# Shaping a minibinder against a class I SAM-dependent methyltransferase

Target methyltransferase: MVELGPGTGAFTDVIQRRLGGRGHHLAVELNPVFAGRLADRYPGLDVVVSDAAHLGELLGERGLGQADVIVSGLPWAAFSARRQGSVLDAVREAMAPAAAFTTFAYVHALWAPPARRLRFALRDAFEEVVVGRTVWRNVPPALVYHARRPRALAAA

Starting binder, 66 residues: VLSPEERLLLRILERAFDRADEEFDRRRAADPSIRRRSPAAQNRLFRRLFVAGLRAEHERVRRQQQ

Backbone model:
């Protein structure tokens, strides 16, 4: 199981408690302070300070095959289109054929360009995308995505 | 303090684990040959059931919007 952008470790805690040694838990965190705190708190966590775009290399260095599950807390709305594409390409290459990619996305508004760009990028990258959202009176809606069956990358 | 999107995905993850554990136990009870598989093979089965649970929980959330 791969975790991208664990941040404060809310999902890290659930995965560490519930996976129970039934899979490898690799966490990829760009912020070395967060990564250090996670490593101290979760001795069984394989946490690495790295860009999520390097996921394939990180799996290879560990002798791991393709991932069955990728969970993301990455700040998609803050990414440029180029960076978003690079990370999604790394995710697609890392996924086993039957794997799932799930992420939340904090966005200021559903109609804003970052929210539209992410949804379009996911549907372009994956054959199956399920979008869940909440409606809140006083806050932006919470968005969660479930994506499966990565489309093949363009031939070199 | 958890954000609303963190709470939503956290609930999805926890429910998917519950589904996978329940289905894994049911399958092992119904088919004793599963218990004789290698630990790695049984762990792969669990992770596939977790993927199925994730999909089911995301679909449940999507339907509740309608």
């Amino acid at each position: 199981m791969v975790e991208l952008g664990p941040g404060t470790g809310a999902f890290t805690d659930v995965i560490q408690r519930r996976l129970g040694g039934r899979g490898h838990h690799l966490a990829v965190e760009l912020n070395p302070v967060f990564a250090g705190r996670l490593a101290d708190r979760y001795p069984g966590l394989d946490v690495v300070v790295s860009d999520a775009a390097h996921l394939g290399e990180l799996l290879g260095e560990r002798g791991l095959g393709q991932a069955d599950v990728i969970v993301s807390g990455l700040p998609w709305a803050a990414f440029s289109a180029r960076r978003q594409g690079s990370v999604l390409d790394a995710v697609r290459e890392a996924m086993a054929p039957a794997a799932a990619f799930t992420t939340f996305a904090y966005v200021h508004a559903l109609w804003a360009p970052p929210a539209r760009r992410l949804r379009f990028a996911l549907r372009d990258a994956f054959e199956e995308v399920v979008v869940g959202r909440t409606v809140w009176r006083n806050v932006p809606p919470a968005l969660v995505y479930h994506a499966r069956r990565p489309r093949a990358l363009a031939a070199a | 303090v958890l954000s609303p999107e963190e709470r939503l995905l956290l609930r999805i993850l926890e429910r998917a684990f519950d589904r996978a554990d329940e289905e894994f136990d049911r399958r092992r009870a119904a088919d004793p040959s599963i218990r004789r598989r290698s630990p790695a093979a049984q762990n792969r089965l669990f992770r596939r059931l977790f993927v199925a649970g994730l999909r089911a929980e995301h679909e449940r959330v999507r339907r509740q919007q309608q």

The site spans a target helix and the neighbouring strands. Binder helix 1 covers target Phe11, Val14 and Phe104 and forms salt bridges with target Arg17, Arg18 and Arg22. Binder helix 3 crosses the strands near target Val69, Ala100 and His146. All structures and outcomes here are computed, and none comes from a binding experiment.

Each mutant is built on the running best, initially the starting binder, and compared with it.

## 1. Glu6Asp and Val51Gln

Glu6Asp with Val51Gln is predicted to be strongly deleterious. Originally, binder Glu6 rests against target Phe11 and Phe104, and binder Val51 against target Ala100. The mutant cannot be placed reliably. Aspartate may lack reach, or the larger, polar glutamine may fit poorly.

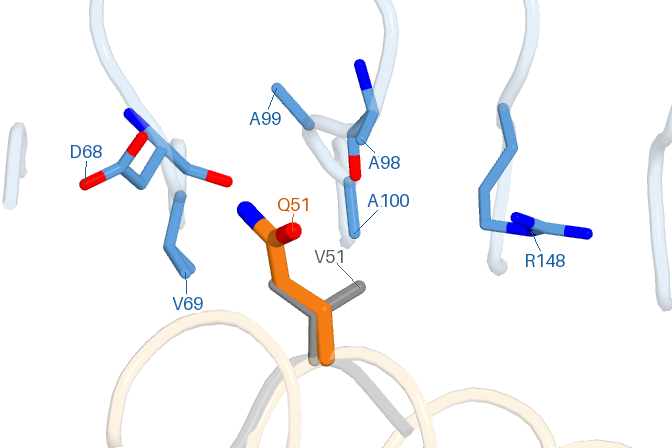
Val51Gln, overlaid on the earlier pose near target Val69 and Ala100, with the old side chain gray, the new orange and target residues blue. Here and below, any dashes link polar atoms that lie close in one sampled model; the text counts only contacts that most of the models share.

## 2. Leu9Trp and Asp21Tyr

Leu9Trp plus Asp21Tyr is far inferior by the score, and no dependable pose emerges. Tryptophan may overfill the space that binder Leu9 occupies among target Phe11, Thr103 and Phe104. Tyrosine, being uncharged, cannot replace the aspartate's salt bridges to target Arg18 and Arg22.

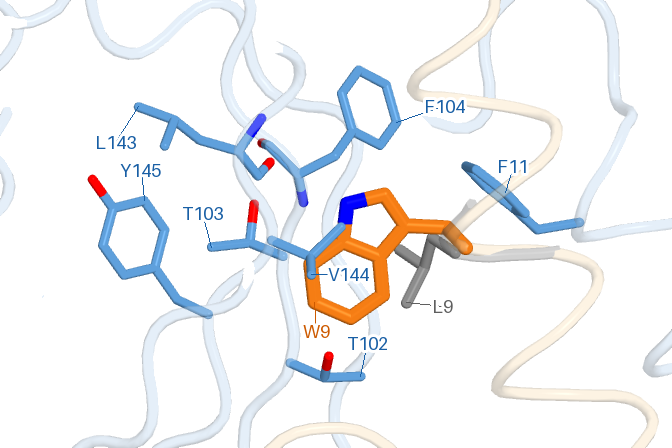
Leu9Trp on the earlier pose, near target Phe11 and Phe104.

## 3. Asp21Thr and Arg62Lys

Together, Asp21Thr and Arg62Lys are predicted to be highly deleterious, leaving the binder's placement uncertain. The charge facing target Arg18 and Arg22 disappears again, which suggests it matters, although replacing the arginine that lies on target Val130 could contribute.

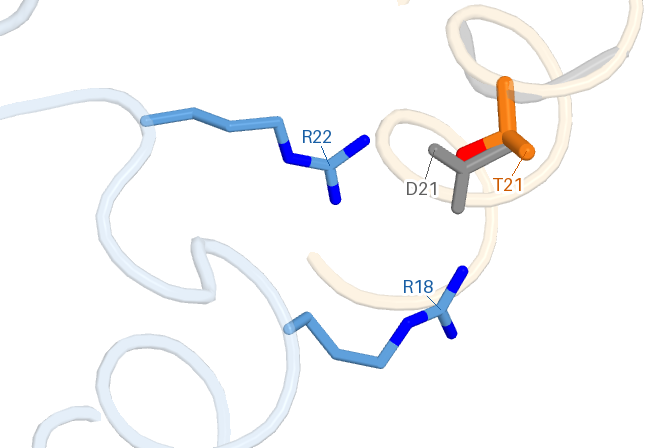
Asp21Thr on the earlier pose, facing target Arg18 and Arg22.

## 4. Glu5Asp and Arg47Asn

Glu5Asp with Arg47Asn is predicted to be beneficial, and both swaps enter the running best. The shorter binder Asp5 hydrogen bonds to the backbone of target Tyr106 and Leu143. Binder Asn47 trades a salt bridge with target Asp68 for a hydrogen bond and loses the bond to the backbone of target Arg22. Either swap could supply the gain.

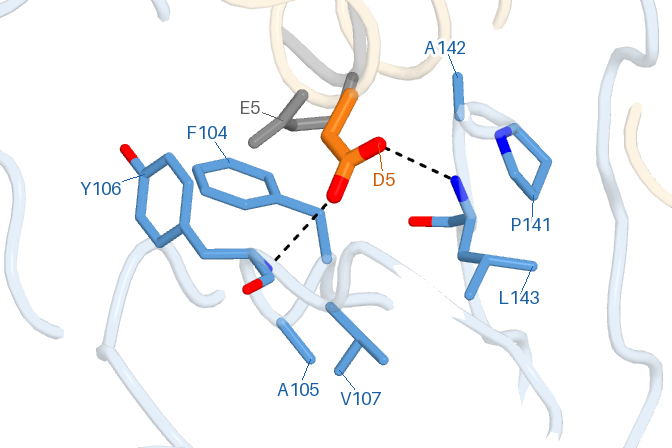
Glu5Asp beside target Phe104, Tyr106 and Leu143.

## 5. Leu8Glu and Leu54Phe

By the score, Leu8Glu with Leu54Phe is much inferior, and its pose is unresolved. Binder Leu8 lies against target Thr134, Ala142 and Val144, where burying a charge is probably costly. Binder Leu54 only grazes the target, but that does not guarantee room for a ring.

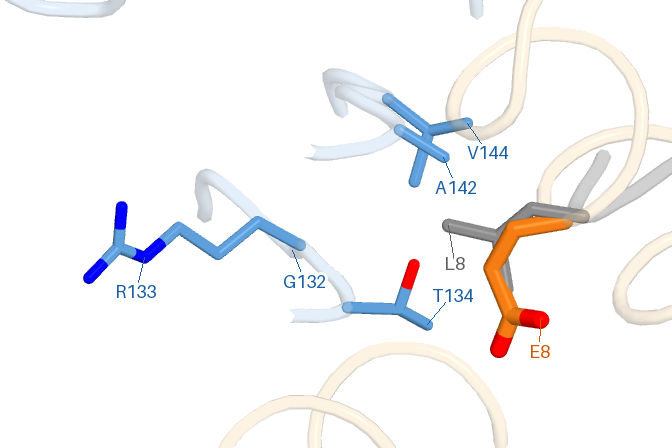
Leu8Glu on the earlier pose, near target Thr134 and Val144.

## 6. Asn47Lys and Phe50Trp

The swaps Asn47Lys and Phe50Trp are predicted to be strongly deleterious. They replace the amide bonded to target Asp68 and enlarge the ring resting on target Met1 and Val69. Crowding is plausible, but there is no trustworthy complex to inspect.

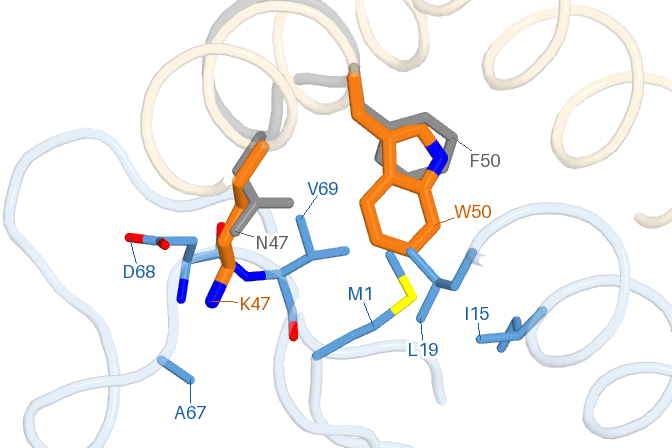
Phe50Trp and Asn47Lys on the earlier pose, near target Met1, Asp68 and Val69.

## 7. Leu10Asn and Arg55His

Leu10Asn with Arg55His is inferior by the score. Binder Asn10 gains a hydrogen bond to the backbone of target Ala10 but sets a polar group against target Phe11 and Val14. Binder His55 hydrogen bonds to target Arg148, relieving a like-charge pairing, yet loses the salt bridge to target Glu128. The new bonds apparently do not repay these costs.

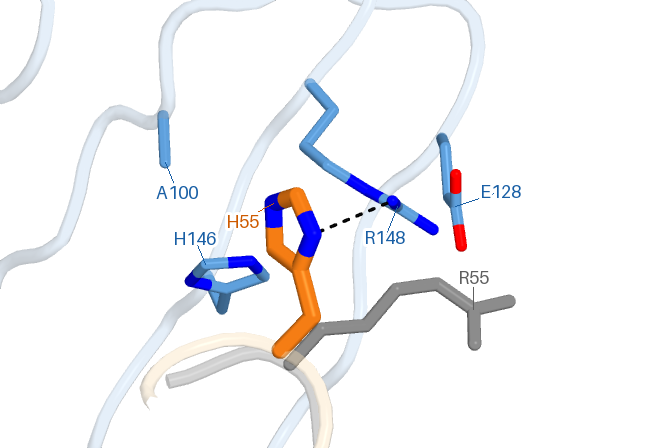
Arg55His among target Glu128, His146 and Arg148.

## 8. Asp5Glu and Leu9Ala

Combining Asp5Glu and Leu9Ala is predicted to be deleterious. Binder position 5 gives up its hydrogen bonds to the target backbone. Binder Ala9 still touches target Phe11 and Phe104 but no longer reaches Thr103, probably leaving this hydrophobic space underfilled.

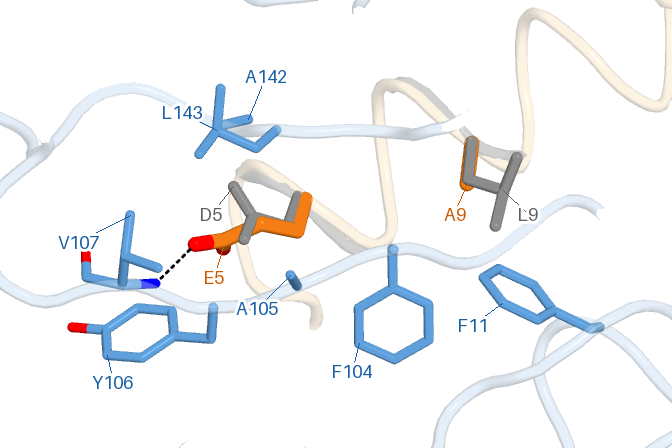
Asp5Glu and Leu9Ala near target Phe11, Phe104 and Tyr106.

## 9. Leu9Ala and Leu10Met

The Leu9Ala and Leu10Met mutant is far inferior by the score, with no convincing placement. Both leucines normally press on target Phe11, so changing them together may undermine a shared anchor. Methionine's own effect cannot be separated out.

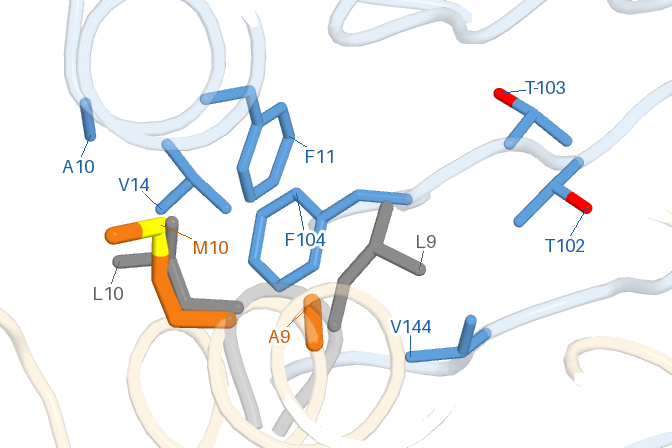
Leu9Ala and Leu10Met on the earlier pose, around target Phe11 and Val14.

## 10. Ile12Leu and Val51Phe

Ile12Leu plus Val51Phe is predicted to be severely deleterious, and the complex is uncertain. Binder Ile12 merely brushes target Val144, whereas binder Val51 sits against target Ala100. As with glutamine earlier, a larger residue at 51 accompanies a large loss, hinting at limited room.

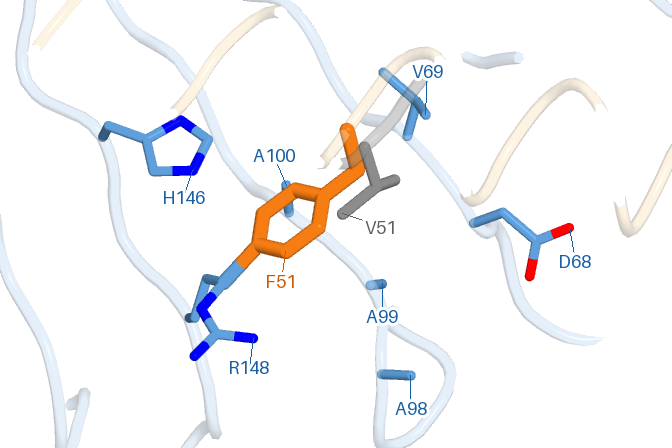
Val51Phe on the earlier pose, near target Ala100 and His146.

## 11. Leu10Val and Asn43Arg

By the score, Leu10Val with Asn43Arg is inferior. Binder Val10 still meets target Phe11 and Val14 and adds Ala10, while binder Arg43 lies against target Arg22. The contacts alone explain little, though valine favors helices less than leucine, and neighbouring arginines may repel.

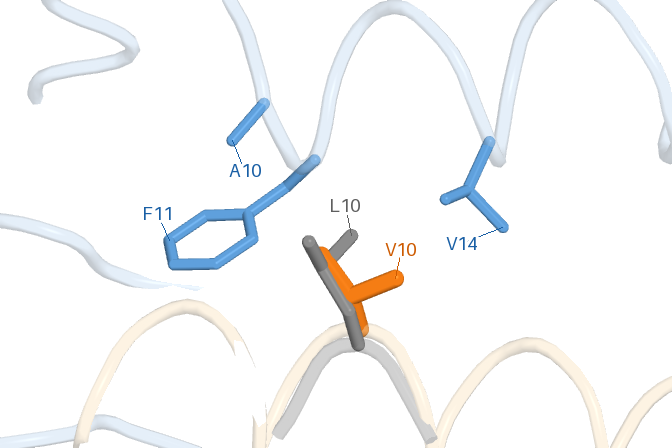
Leu10Val against target Ala10, Phe11 and Val14.

## 12. Asp5Glu and Glu6Gln

Asp5Glu with Glu6Gln is superior by the score and becomes the running best. Binder position 5 returns to glutamate, losing its backbone bonds while lying against target Phe104, Tyr106 and Ala142. Binder Gln6 loses a hydrogen bond to target Tyr106 but stays on Phe11 and Phe104. These losses do not explain a gain; perhaps a neutral amide is easier to bury beside those rings.

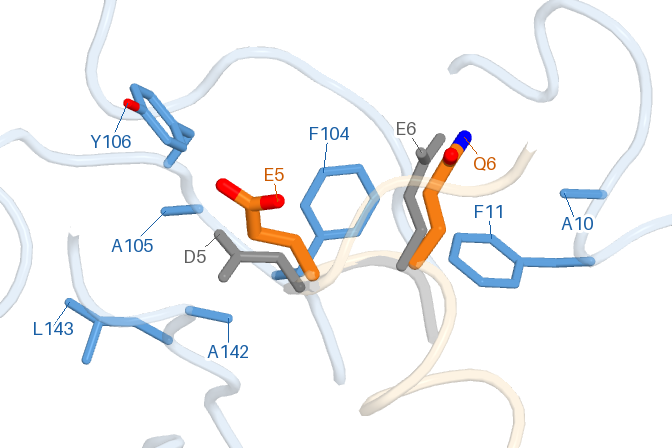
Asp5Glu and Glu6Gln beside target Phe11, Phe104 and Tyr106.

## 13. Val1Gly and Val51Ala

Val1Gly plus Val51Ala is predicted to be beneficial, and both are carried forward. Binder position 1 has no lasting contact either way, and binder Ala51 only skims target Ala100 and its neighbours. Binder Phe46 now reaches target Leu19, and binder Asn47 shifts its hydrogen bond from target Asp68 to the backbone of Arg22. Alanine may let helix 3 settle, though its effect is not isolated.

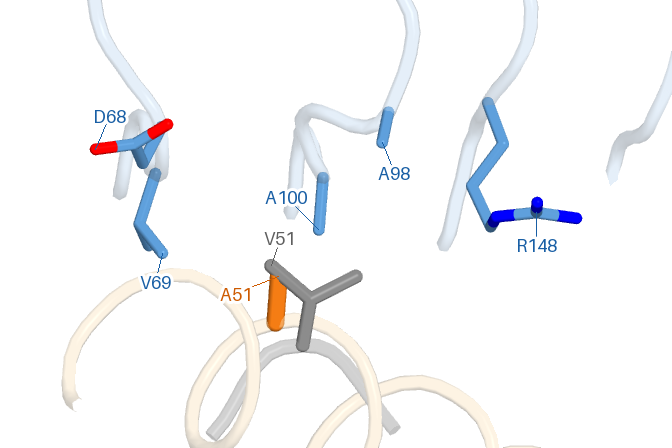
Val51Ala near target Asp68, Val69 and Ala100.

## 14. Glu5Arg and Glu14Ala

Together, Glu5Arg and Glu14Ala are predicted to be highly deleterious, and no reliable pose results. Alanine cannot keep the salt bridges from binder Glu14 to target Arg17 and Arg18. Arginine adds length and reverses the charge beside target Phe104 and Tyr106. Either could be responsible.

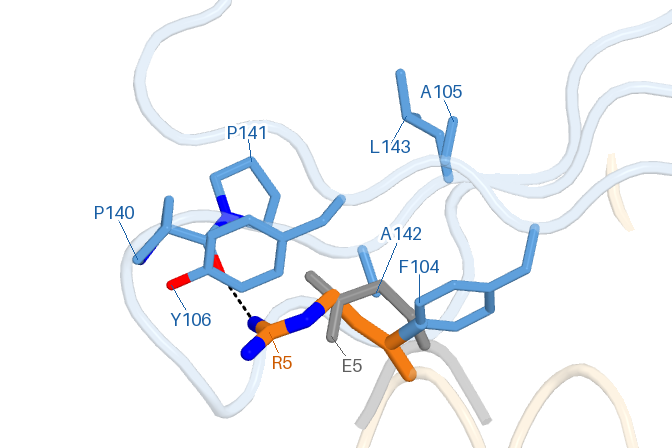
Glu5Arg on the earlier pose, near target Phe104, Tyr106 and Ala142.

## 15. Asn43Asp and His58Phe

Asn43Asp with His58Phe is inferior by the score. Binder Asp43 adds a hydrogen bond to the backbone of target Gly23. Binder Phe58 spreads onto target Val130 and Tyr145 but cannot keep histidine's hydrogen bond to target Thr102, which may be worth more than the added packing.

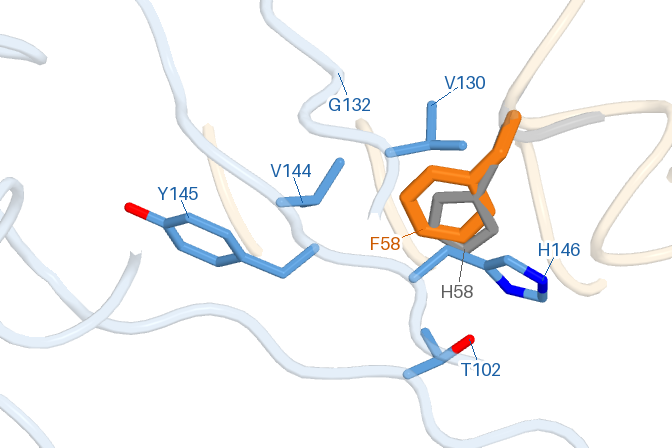
His58Phe among target Thr102, Val130 and His146.

## 16. Gln6Ile and Leu54Phe

The pair Gln6Ile and Leu54Phe is predicted to be strongly deleterious. Binder Phe54 extends beyond target Val69 to Ala100 and Thr102. However, binder Ile6 loses target Phe104, and binder Ser3 and Glu5 both leave target Tyr106. Either swap may displace the start of helix 1; both mutants containing Phe54 fare badly.

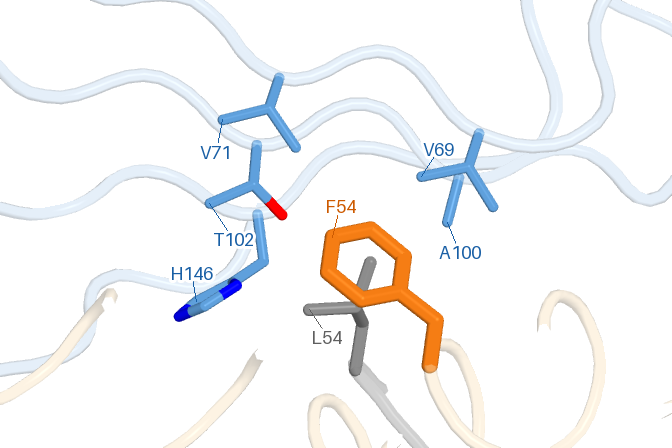
Leu54Phe against target Val69, Ala100 and Thr102.

## 17. Asn47Phe and Arg55Ser

Asn47Phe with Arg55Ser is predicted to be neutral, so the running best stands. Binder Phe47 exchanges a hydrogen bond for contact with target Met1, Leu19 and Gly23. Binder Ser55 loses the salt bridge to target Glu128 but hydrogen bonds to target His146 and Arg148 without charge repulsion. Gains and losses may cancel.

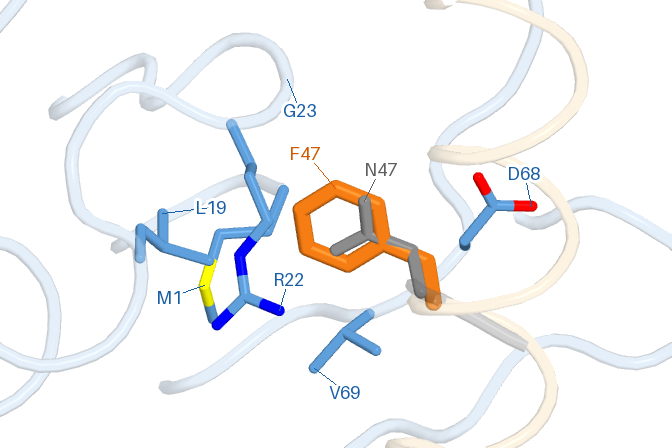
Asn47Phe near target Met1, Leu19 and Asp68.

## 18. Leu8Gln and Gln65Asn

By the score, Leu8Gln with Gln65Asn is inferior. Binder Gln8 keeps target Val144 but loses Arg133 and Thr134. The shorter binder Asn65 bonds to the backbone of target Val131 instead of Arg133. Both changes plausibly loosen this edge of the interface.

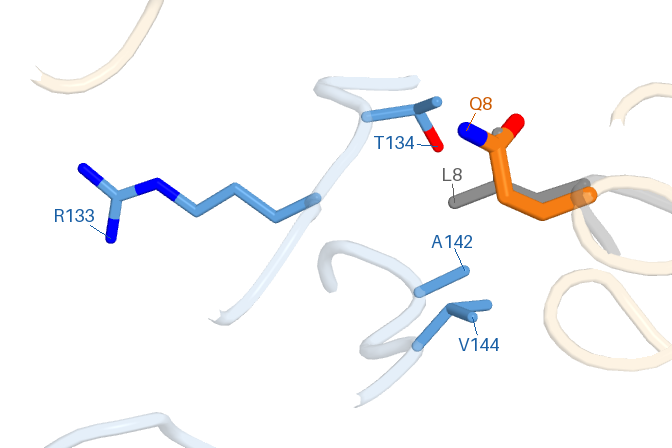
Leu8Gln beside target Arg133, Thr134 and Val144.

## The overall best and what the target wants

Mutant 13 is the overall best, far superior to the start by the score and with a confidently predicted interface. It carries Val1Gly, Glu6Gln, Arg47Asn and Val51Ala.

Final sequence: GLSPEQRLLLRILERAFDRADEEFDRRRAADPSIRRRSPAAQNRLFNRLFAAGLRAEHERVRRQQQ

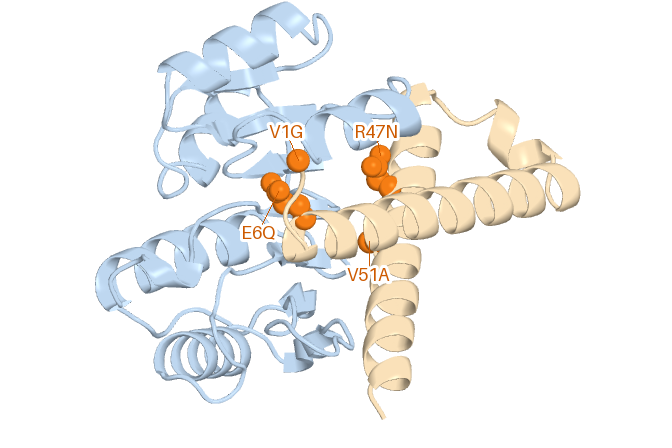
The final complex, with the target pale blue, the binder pale orange and side chains that differ from the start as orange spheres.

Because swaps come in pairs, preferences at single positions are inferences. The predictions favor a hydrophobic face on binder helix 1, with Leu9, Leu10 and Leu13 around target Phe11, binder Leu8 on target Val144, and binder Phe17 on target Ile15 and Leu19. They also favor acids at binder positions 14, 18 and 21, opposite the target's arginines. Binder position 5 accepts either acid, and glutamine suits position 6.

On helix 3, the favored design keeps binder Phe50 and Leu54 on target Val69 and a small residue at 51. Binder His58 hydrogen bonds to target Thr102, and binder Gln65 to the backbone of target Arg133. Binder positions 47 and 55 seem more adaptable.

The predictions argue against extra bulk at binder positions 9, 50, 51 and 54, shrinking Leu9, making Leu8 or Leu10 polar, and removing the acids that face the target's arginines.